Client: The target is adipocyte fatty acid-binding protein: MCDAFVGTWKLVSSENFDDYMKEVGVGFATRKVAGMAKPNMIISVNGDLVTIRSESTFKNTEISFKLGVEFDEITADDRKVKSIITLDGGALVQVQKWDGKSTTIKRKRDGDKLVVECVMKGVTSTRVYERA

The starting antibody Fv, numbered sequentially along each chain, is: VH: QVQLVQSGAEVKKPGASVKVSCKASGYDFTGYDIHWVRQAPGQGLEWMGWINPANGNTNYAQKVQGRVTMTADTSTSTAYMDLRSLRSDDTAVYYCARLGEGIGLDVWGQGTTVTVSS VL: DIVMTQTPLSLSVTPGQPASISCKSSQSLVFSEVFTFLYWYLQKPGQPPQLLIYEASNRASGVPDRFSGSGSGTDFTLKISRVEAEDVGIYYCMQNMEERATFGQGTKVEIK

The predicted pose of the binder on its target:
């Protein structure tokens, strides 16, 4: 299941990302610069440890986690969140929680593509990746 | 052929309202913020605000906060700027402009002259 | 709001001579060495403004290479290496680093 996500992925489309970031509380300048970024996403698995790395001219981030185990994450926009990532119906579903708020990041395979859906308070962004 | 075409000149009395239209063509209207900028006779450019046509979010200059409403109609690809409680110092040419991602205000309308006089 | 201050407010230039316009902002317009929120516009007589320079130093499409922008932080400069008759107009710097964009006062460039 996680093996389907392993690889290097490049961003090829992004919809509604500015509004998602605004709903999360990301500042104006950060939203504009992040919106122009075309990150690569690198996913790897070593035993029960999954690593998701994002690389761009804006920012590099990396998380390493076990499915179902809560972990601390500092996001690209500098939120300090508690995250848990699970497999649900073949999708990697991440919930980030901070300051009484939550957002959901769902990563799923769709044909050749990896589709990332980000949801905050009913605002949805869809970001599509292809193998690099 | 990216274009912004604005409505025609207006003459108003103090206390009235004016609504200027800005019709976009040749691009995806919802993908770019629309800014409004005015210029009083013989004066410099004054930024008035912007609207995101995809969701209707706005931000207004402090000087016009409370008197201006910016809207967008995605079915007609048209942005609107409504300025209320007009004063003689609102006499200006009003421009709409598209914000290009990372590039700035890259496409401008032709301007709409609004004259406020007794 | 970020205050944009241009100097000079007026230039009278002999054709073929250089011109230089300064723009100073009340706070840095450079975001994390990744992006500079500084733009230059020209308004020719009787026309709407047109974009000249974006990100402080990049020429917009169709802008001649005699126009160049430079600067960082709070201090920015627009240079015209040889002023031509078609360069007459009012030059504005602008920032959009914050939610509320602002313009400088403008610099009128004329041929003498």
């Amino acid at each position: 299941m996680c093996d389907a996500f392993v690889g290097t992925w490049k961003l090829v489309s992004s919809e509604n990302f500015d509004d998602y970031m605004k709903e999360v509380g990301v500042g104006f300048a950060t939203r504009k610069v992040a919106g122009m970024a075309k990150p690569n996403m690198i996913i790897s698995v070593n035993g029960d440890l999954v690593t998701i790395r994002s690389e761009s001219t804006f920012k590099n981030t990396e998380i390493s986690f076990k499915l179902g185990v809560e972990f601390d994450e500092i996001t690209a926009d500098d939120r300090k969140v508690k995250s848990i990532i699970t497999l649900d119906g073949g999708a990697l579903v991440q919930v980030q929680k901070w300051d009484g708020k939550s957002t959901t990041i769902k990563r799923k395979r769709d044909g050749d593509k990896l589709v990332v859906e980000c949801v905050m308070k009913g605002v949805t962004s869809t970001r599509v990746y292809e193998r690099a | 052929q990216v274009q912004l075409v604005q409505s025609g000149a207006e003459v108003k009395k103090p206390g009235a309202s004016v609504k200027v239209s800005c019709k976009a063509s040749g691009y995806d209207f919802t993908g770019y913020d629309i800014h409004w900028v005015r210029q009083a006779p013989g004066q410099g450019l004054e930024w008035m605000g912007w609207i995101n046509p995809a969701n209707g979010n706005t931000n207004y200059a402090q000087k016009v906060q409370g008197r201006v409403t910016m809207t967008a109609d995605t079915s007609t690809s048209t942005a609107y700027m409504d300025l209320r409680s007009l004063r003689s110092d609102d006499t200006a040419v009003y421009y709409c402009a598209r914000l290009g991602e990372g590039i700035g205000l890259d496409v401008w309308g032709q301007g709409t002259t609004v004259t406020v006089s007794s | 709001d970020i205050v944009m201050t241009q100097t000079p407010l007026s230039l009278s230039v002999t054709p073929g001579q250089p011109a230089s316009i300064s723009c100073k902002s009340s706070q840095s317009l450079v975001f994390s060495e990744v992006f500079t929120f500084l733009y230059w516009y020209l308004q020719k007589p009787g026309q709407p403004p047109q974009l000249l320079i974006y990100e402080a130093s990049n020429r917009a499409s169709g802008v001649p290479d005699r126009f160049s922008g430079s600067g960082s932080g709070t201090d920015f400069t627009l240079k015209i290496s040889r002023v031509e008759a078609e360069d007459v107009g009012i030059y504005y710097c602008m920032q959009n680093m914050e939610e509320r964009a602002t313009f400088g006062q403008g610099t009128k460039v004329e041929i003498k």

Consultant: Every structure and binding effect here is computed by a prediction model, not measured in a laboratory.

Client: The first mutant has light-chain Phe35Arg and Met97Leu. Phe35 rests on target Val33 and Met36, while Met97 grazes target Phe28 and Ala29. Which way does affinity shift?

Consultant: Sharply downward, by prediction, with no reliable binding pose. Arginine probably suits that greasy helical patch poorly, though either mutation could be responsible.

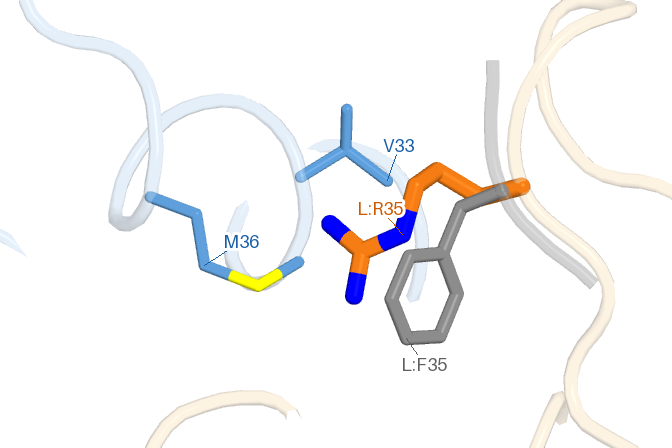
Light-chain Phe35Arg overlaid on the template pose, old side chain gray and new orange, with target Val33 and Met36 blue. Dashes in these pictures mark polar contacts in a single prediction; only those that persist from model to model count as bonds in the text.

Client: Heavy-chain Glu101 lies against target Met36, and light-chain Phe31 against target Ala29, Thr30, Val33 and Phe58. Is binding diminished with Glu101Gly and Phe31Leu?

Consultant: Yes, predicted binding is greatly diminished, and no convincing complex forms. Both side chains shrink, and glycine may also slacken the heavy-chain CDR3 loop, but their effects cannot be separated here.

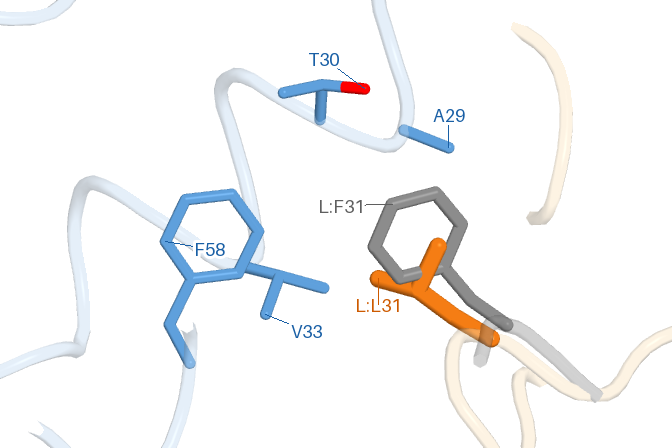
Light-chain Phe31Leu overlaid on the template pose, with target Ala29, Thr30, Val33 and Phe58.

Client: Heavy-chain Asp33 forms a salt bridge with target Lys32, and heavy-chain Asn55 hydrogen-bonds to target Asp19. Would you expect Asp33Lys with Asn55Thr to loosen the hold?

Consultant: Yes, the modelled hold loosens greatly, leaving the placement uncertain. Lysine presumably turns attraction into repulsion, and the shorter threonine may not reach Asp19.

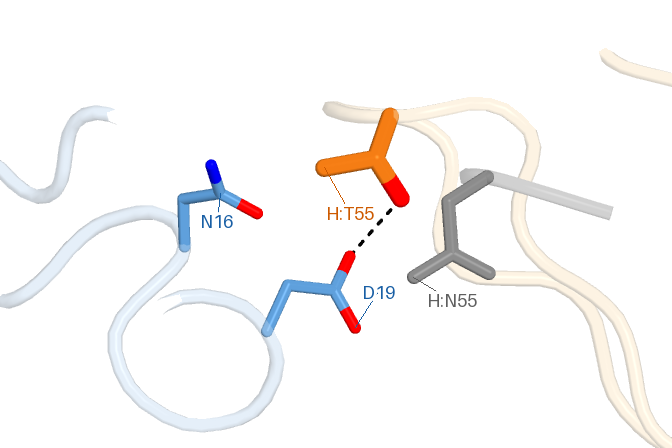
Heavy-chain Asn55Thr, with target Asn16 and Asp19.

Client: Neither heavy-chain Tyr32 nor light-chain Ser32 touches the target consistently. True or false: with Tyr32Phe and Ser32Lys, the antibody no longer binds as well.

Consultant: False; it is predicted to bind better, and becomes the template for further mutations. The new lysine pairs with target Asp78, which plausibly outweighs its proximity to positively charged target Lys59. The phenylalanine makes no lasting contact, so its share is unclear.

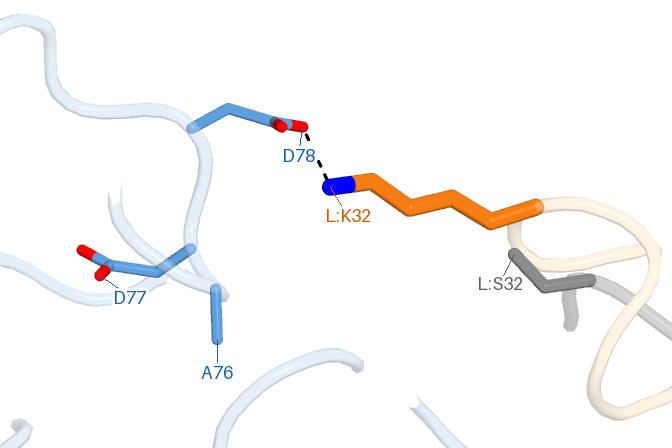
Light-chain Ser32Lys, with target Ala76, Asp77 and Asp78.

Client: Light-chain Phe35 covers target Val33 and Met36; light-chain Glu99 leans on target Phe28 and pairs with target Arg31. Tell me if Phe35Ile with Glu99Ile compromises binding.

Consultant: Yes, predicted binding is severely compromised, with no dependable pose. Isoleucine cannot replace glutamate's salt bridge, and may cover the hydrophobic patch less well than a flat ring.

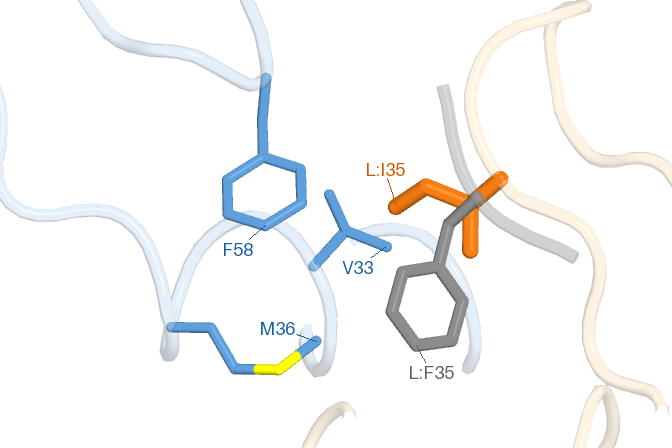
Light-chain Phe35Ile overlaid on the template pose, with target Val33, Met36 and Phe58.

Client: Heavy-chain Glu101 and light-chain Phe35 both touch target Met36, and Phe35 also meets target Val33. Do Glu101Gly and Phe35Ile render the binder less effective?

Consultant: Yes, far less effective in the model, which cannot place it confidently. Trimming both neighbours of Met36 may uncover that patch, though neither mutation is tested alone.

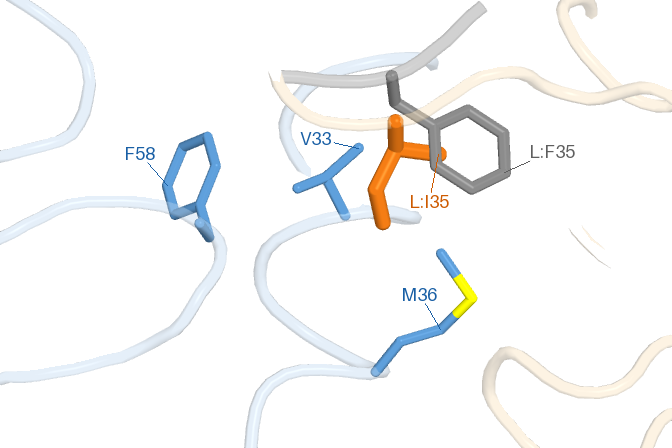
Light-chain Phe35Ile, with target Val33, Met36 and Phe58.

Client: Light-chain Phe37 sits against target Ala29 and Val33, and light-chain Met97 brushes target Phe28 and Ala29. Predict how Phe37Val with Met97Trp shifts affinity.

Consultant: Downward; affinity likely drops steeply, and no clear binding mode emerges. Valine may leave a hollow against the helix, while bulky tryptophan may crowd its neighbours.

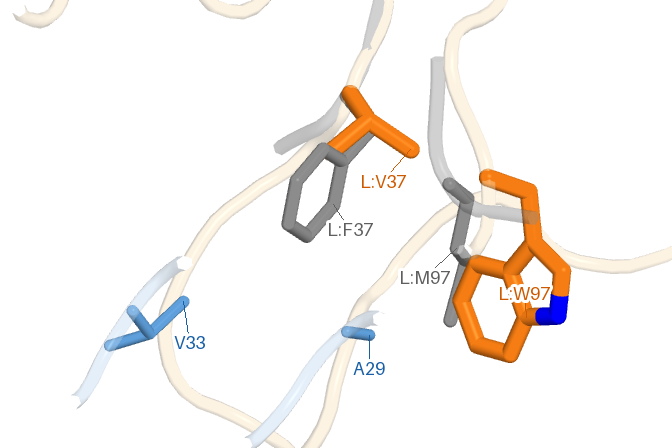
Light-chain Phe37Val and Met97Trp overlaid on the template pose, with target Ala29 and Val33.

Client: Heavy-chain Asn57 hydrogen-bonds to target Asp19, while light-chain Glu99 engages target Phe28 and Arg31. Is binding diminished with Asn57Asp and Glu99Met?

Consultant: Yes, computed binding is much diminished, without a trustworthy pose. Both mutants that remove Glu99's charge fare badly, suggesting that its bridge to Arg31 matters, although each carries another mutation.

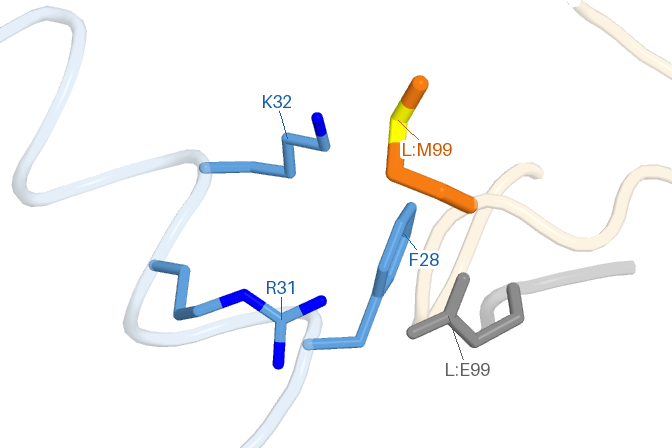
Light-chain Glu99Met overlaid on the template pose, with target Phe28, Arg31 and Lys32.

Client: Now heavy-chain Asn57Asp, at that same Asp19 contact, comes with light-chain Asn96Thr, where asparagine skims target Phe28. Would you expect a looser hold?

Consultant: No, the predicted hold tightens, and both mutations join the template. Asp57 gains a salt bridge to target Lys22 despite sitting near the like-charged Asp19, while Thr96 still only skims Phe28. The bridge may explain the gain, which also points to Glu99Met as the previous mutant's likelier problem.

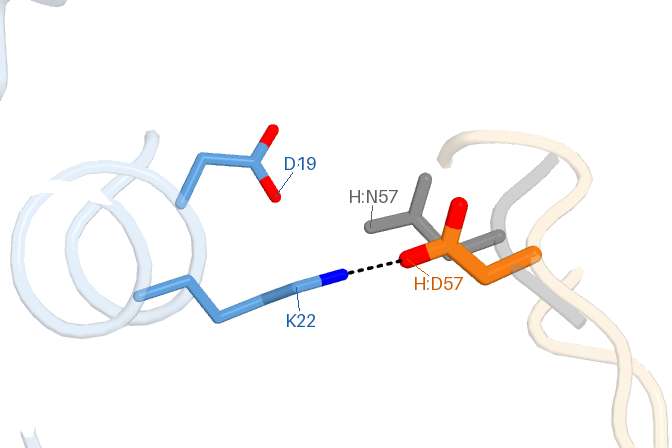
Heavy-chain Asn57Asp, with target Asp19 and Lys22.

Client: Light-chain Phe37 contacts target Ala29 and Val33, and light-chain Thr96 just reaches target Phe28. True or false: with Phe37Glu and Thr96Ile, binding falls short of the template's.

Consultant: True, it is predicted to bind less well. The antibody sits differently, with Glu37 against target Gly27 and hydrogen-bonded to the Phe28 backbone, and Ile96 against Phe28. These contacts apparently cannot make up for losing an aromatic ring on a nonpolar surface.

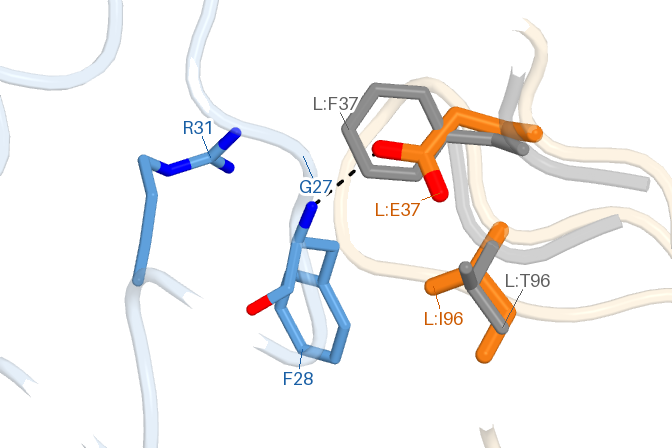
Light-chain Phe37Glu and Thr96Ile, the template overlaid on the mutant's pose, with target Gly27, Phe28 and Arg31.

Client: Heavy-chain Asp57 pairs with target Lys22, and light-chain Phe31 spans target Ala29, Thr30, Val33 and Phe58. Tell me if Asp57Asn with Phe31Met compromises binding.

Consultant: Yes, badly, according to the prediction, which finds no credible arrangement. The reversion gives up a salt bridge, and flexible methionine may fit this spot poorly; either could contribute.

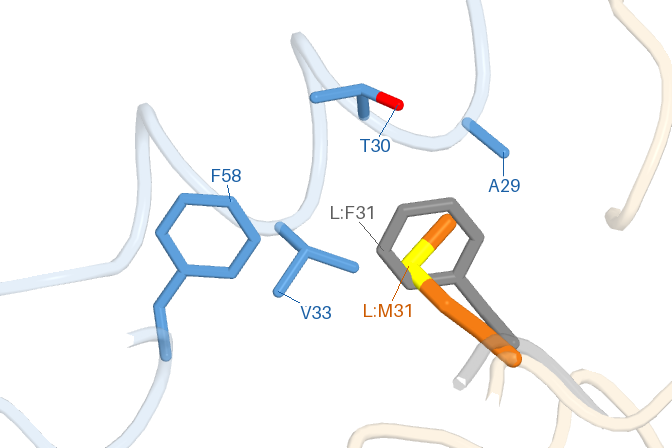
Light-chain Phe31Met overlaid on the template pose, with target Ala29, Thr30, Val33 and Phe58.

Client: Heavy-chain Gly102 hardly reaches target Met36, and light-chain Phe31 has the contacts just described. Do Gly102Tyr and Phe31Leu render the binder less effective?

Consultant: No, it is predicted to be far more effective, and becomes the template. Yet Tyr102 has no stable target contact, and Leu31 only brushes target Ala29, Thr30 and Val33, so their own contacts don't explain it.

Elsewhere, heavy-chain Phe32 now meets target Met36, heavy-chain Trp50 meets target Phe28, and heavy-chain Asp33 regains a bridge to target Lys32 that had lapsed. Heavy-chain Glu101 and light-chain Phe35 leave Met36. Perhaps tyrosine reshapes its loop and the interface resettles. Since Phe31Leu fares badly alongside heavy-chain Glu101Gly, its partner seems to matter.

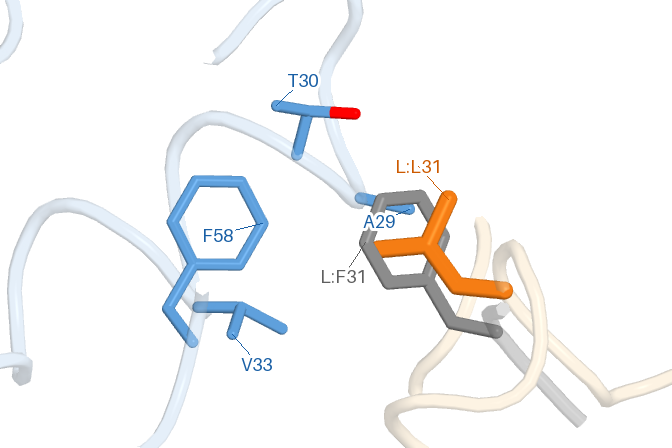
Light-chain Phe31Leu, with target Ala29, Thr30, Val33 and Phe58.

Client: Heavy-chain Asn55 hydrogen-bonds to target Asp19, and light-chain Met97 now rests on target Ala29. Which way do Asn55Arg and Met97Leu shift affinity?

Consultant: Downward; expected affinity drops a long way. Arg55 forms a salt bridge with target Asp18, but loses the Asp19 bond and approaches positively charged target Lys22. Leu97 only grazes target Phe28 and Ala29. Together, those costs probably exceed the new bridge's value.

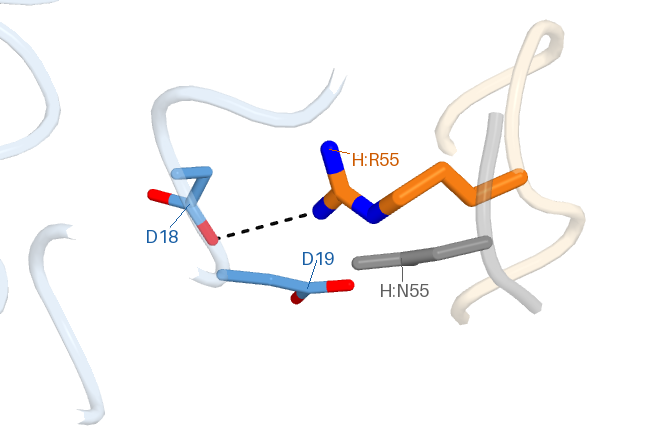
Heavy-chain Asn55Arg, with target Asp18 and Asp19.

Client: Heavy-chain Trp50 presses on target Phe28, and heavy-chain Ile103 on target Lys32 and Met36. Is binding diminished with Trp50Arg and Ile103Tyr?

Consultant: Yes, modelled binding is heavily diminished, and the pose is unresolved. Arginine sacrifices aromatic packing and brings positive charge toward an already basic helix, while tyrosine may be too large for isoleucine's niche.

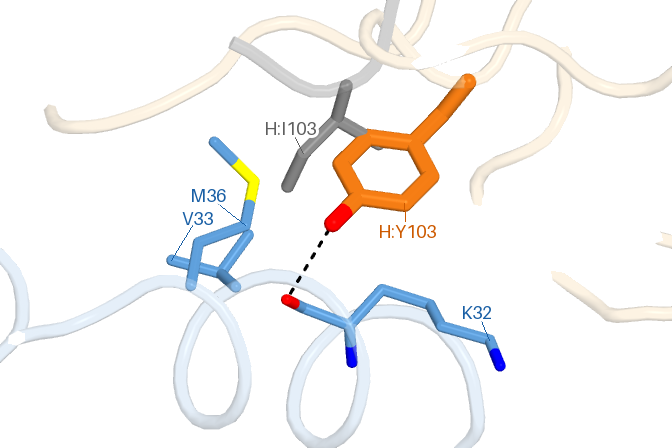
Heavy-chain Ile103Tyr, with target Lys32, Val33 and Met36.

Client: Heavy-chain Asp33 bridges to target Lys32, and light-chain Glu98 lightly touches target Phe28. Would you expect Asp33Tyr with Glu98Tyr to loosen the hold?

Consultant: Yes, the predicted hold is far looser. Tyr33 lies against Lys32 and hydrogen-bonds to it, while Tyr98 still scarcely touches Phe28. A neutral hydrogen bond seems a poor substitute for the charge pair.

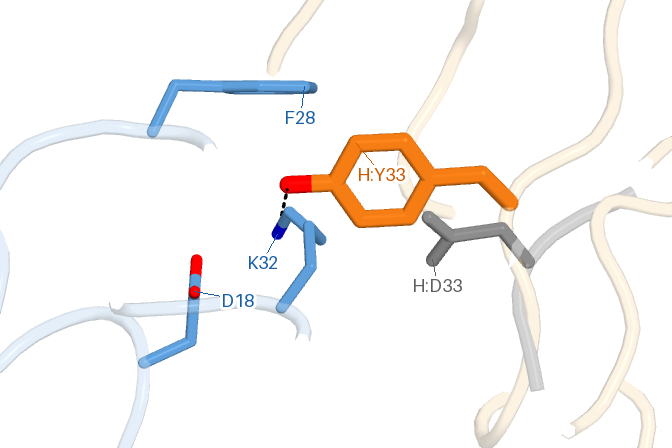
Heavy-chain Asp33Tyr, with target Asp18, Phe28 and Lys32.

Client: Which design is best overall?

Consultant: The one carrying heavy-chain Tyr32Phe, Asn57Asp and Gly102Tyr with light-chain Phe31Leu, Ser32Lys and Asn96Thr. It is predicted to bind far better than the start, with a confidently modelled interface: VH: QVQLVQSGAEVKKPGASVKVSCKASGYDFTGFDIHWVRQAPGQGLEWMGWINPANGDTNYAQKVQGRVTMTADTSTSTAYMDLRSLRSDDTAVYYCARLGEYIGLDVWGQGTTVTVSS VL: DIVMTQTPLSLSVTPGQPASISCKSSQSLVLKEVFTFLYWYLQKPGQPPQLLIYEASNRASGVPDRFSGSGSGTDFTLKISRVEAEDVGIYYCMQTMEERATFGQGTKVEIK

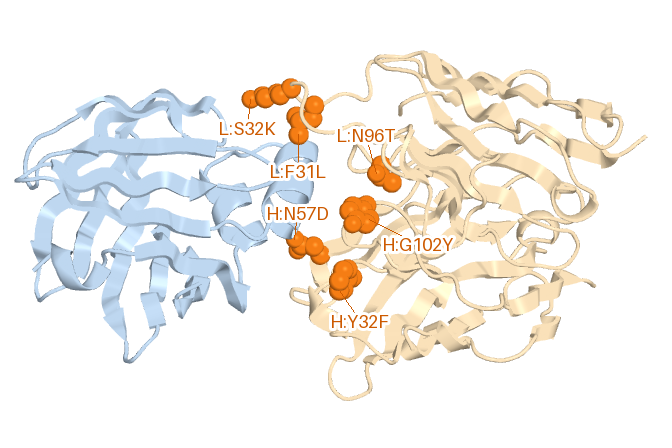
The whole final complex, target pale blue and binder pale orange, with side chains that differ from the start as orange spheres.

Client: What does this target want from a binder?

Consultant: The predictions favor hydrophobic cover for the target's helical Phe28, Ala29, Val33 and Met36. Aromatic heavy-chain Phe32 and Trp50 and light-chain Phe35 and Phe37 supply it, alongside heavy-chain Ile103 and light-chain Met97. Light-chain Val34 covers target Phe58 in a nearby loop.

Around that patch, they favor matched polar partners: acidic heavy-chain Asp33 and Asp57 for target Lys32 and Lys22, acidic light-chain Glu99 for target Arg31, basic light-chain Lys32 for target Asp78, and neutral heavy-chain Asn55 for target Asp19.

They disfavor removing those charge pairs, putting charges in place of the central aromatics, or shrinking light-chain Phe35 and Phe37. An added salt bridge is no guarantee of improvement, and a mutant can gain through contacts away from its mutated residues. Because the mutations all come in pairs, each single-position preference remains an inference.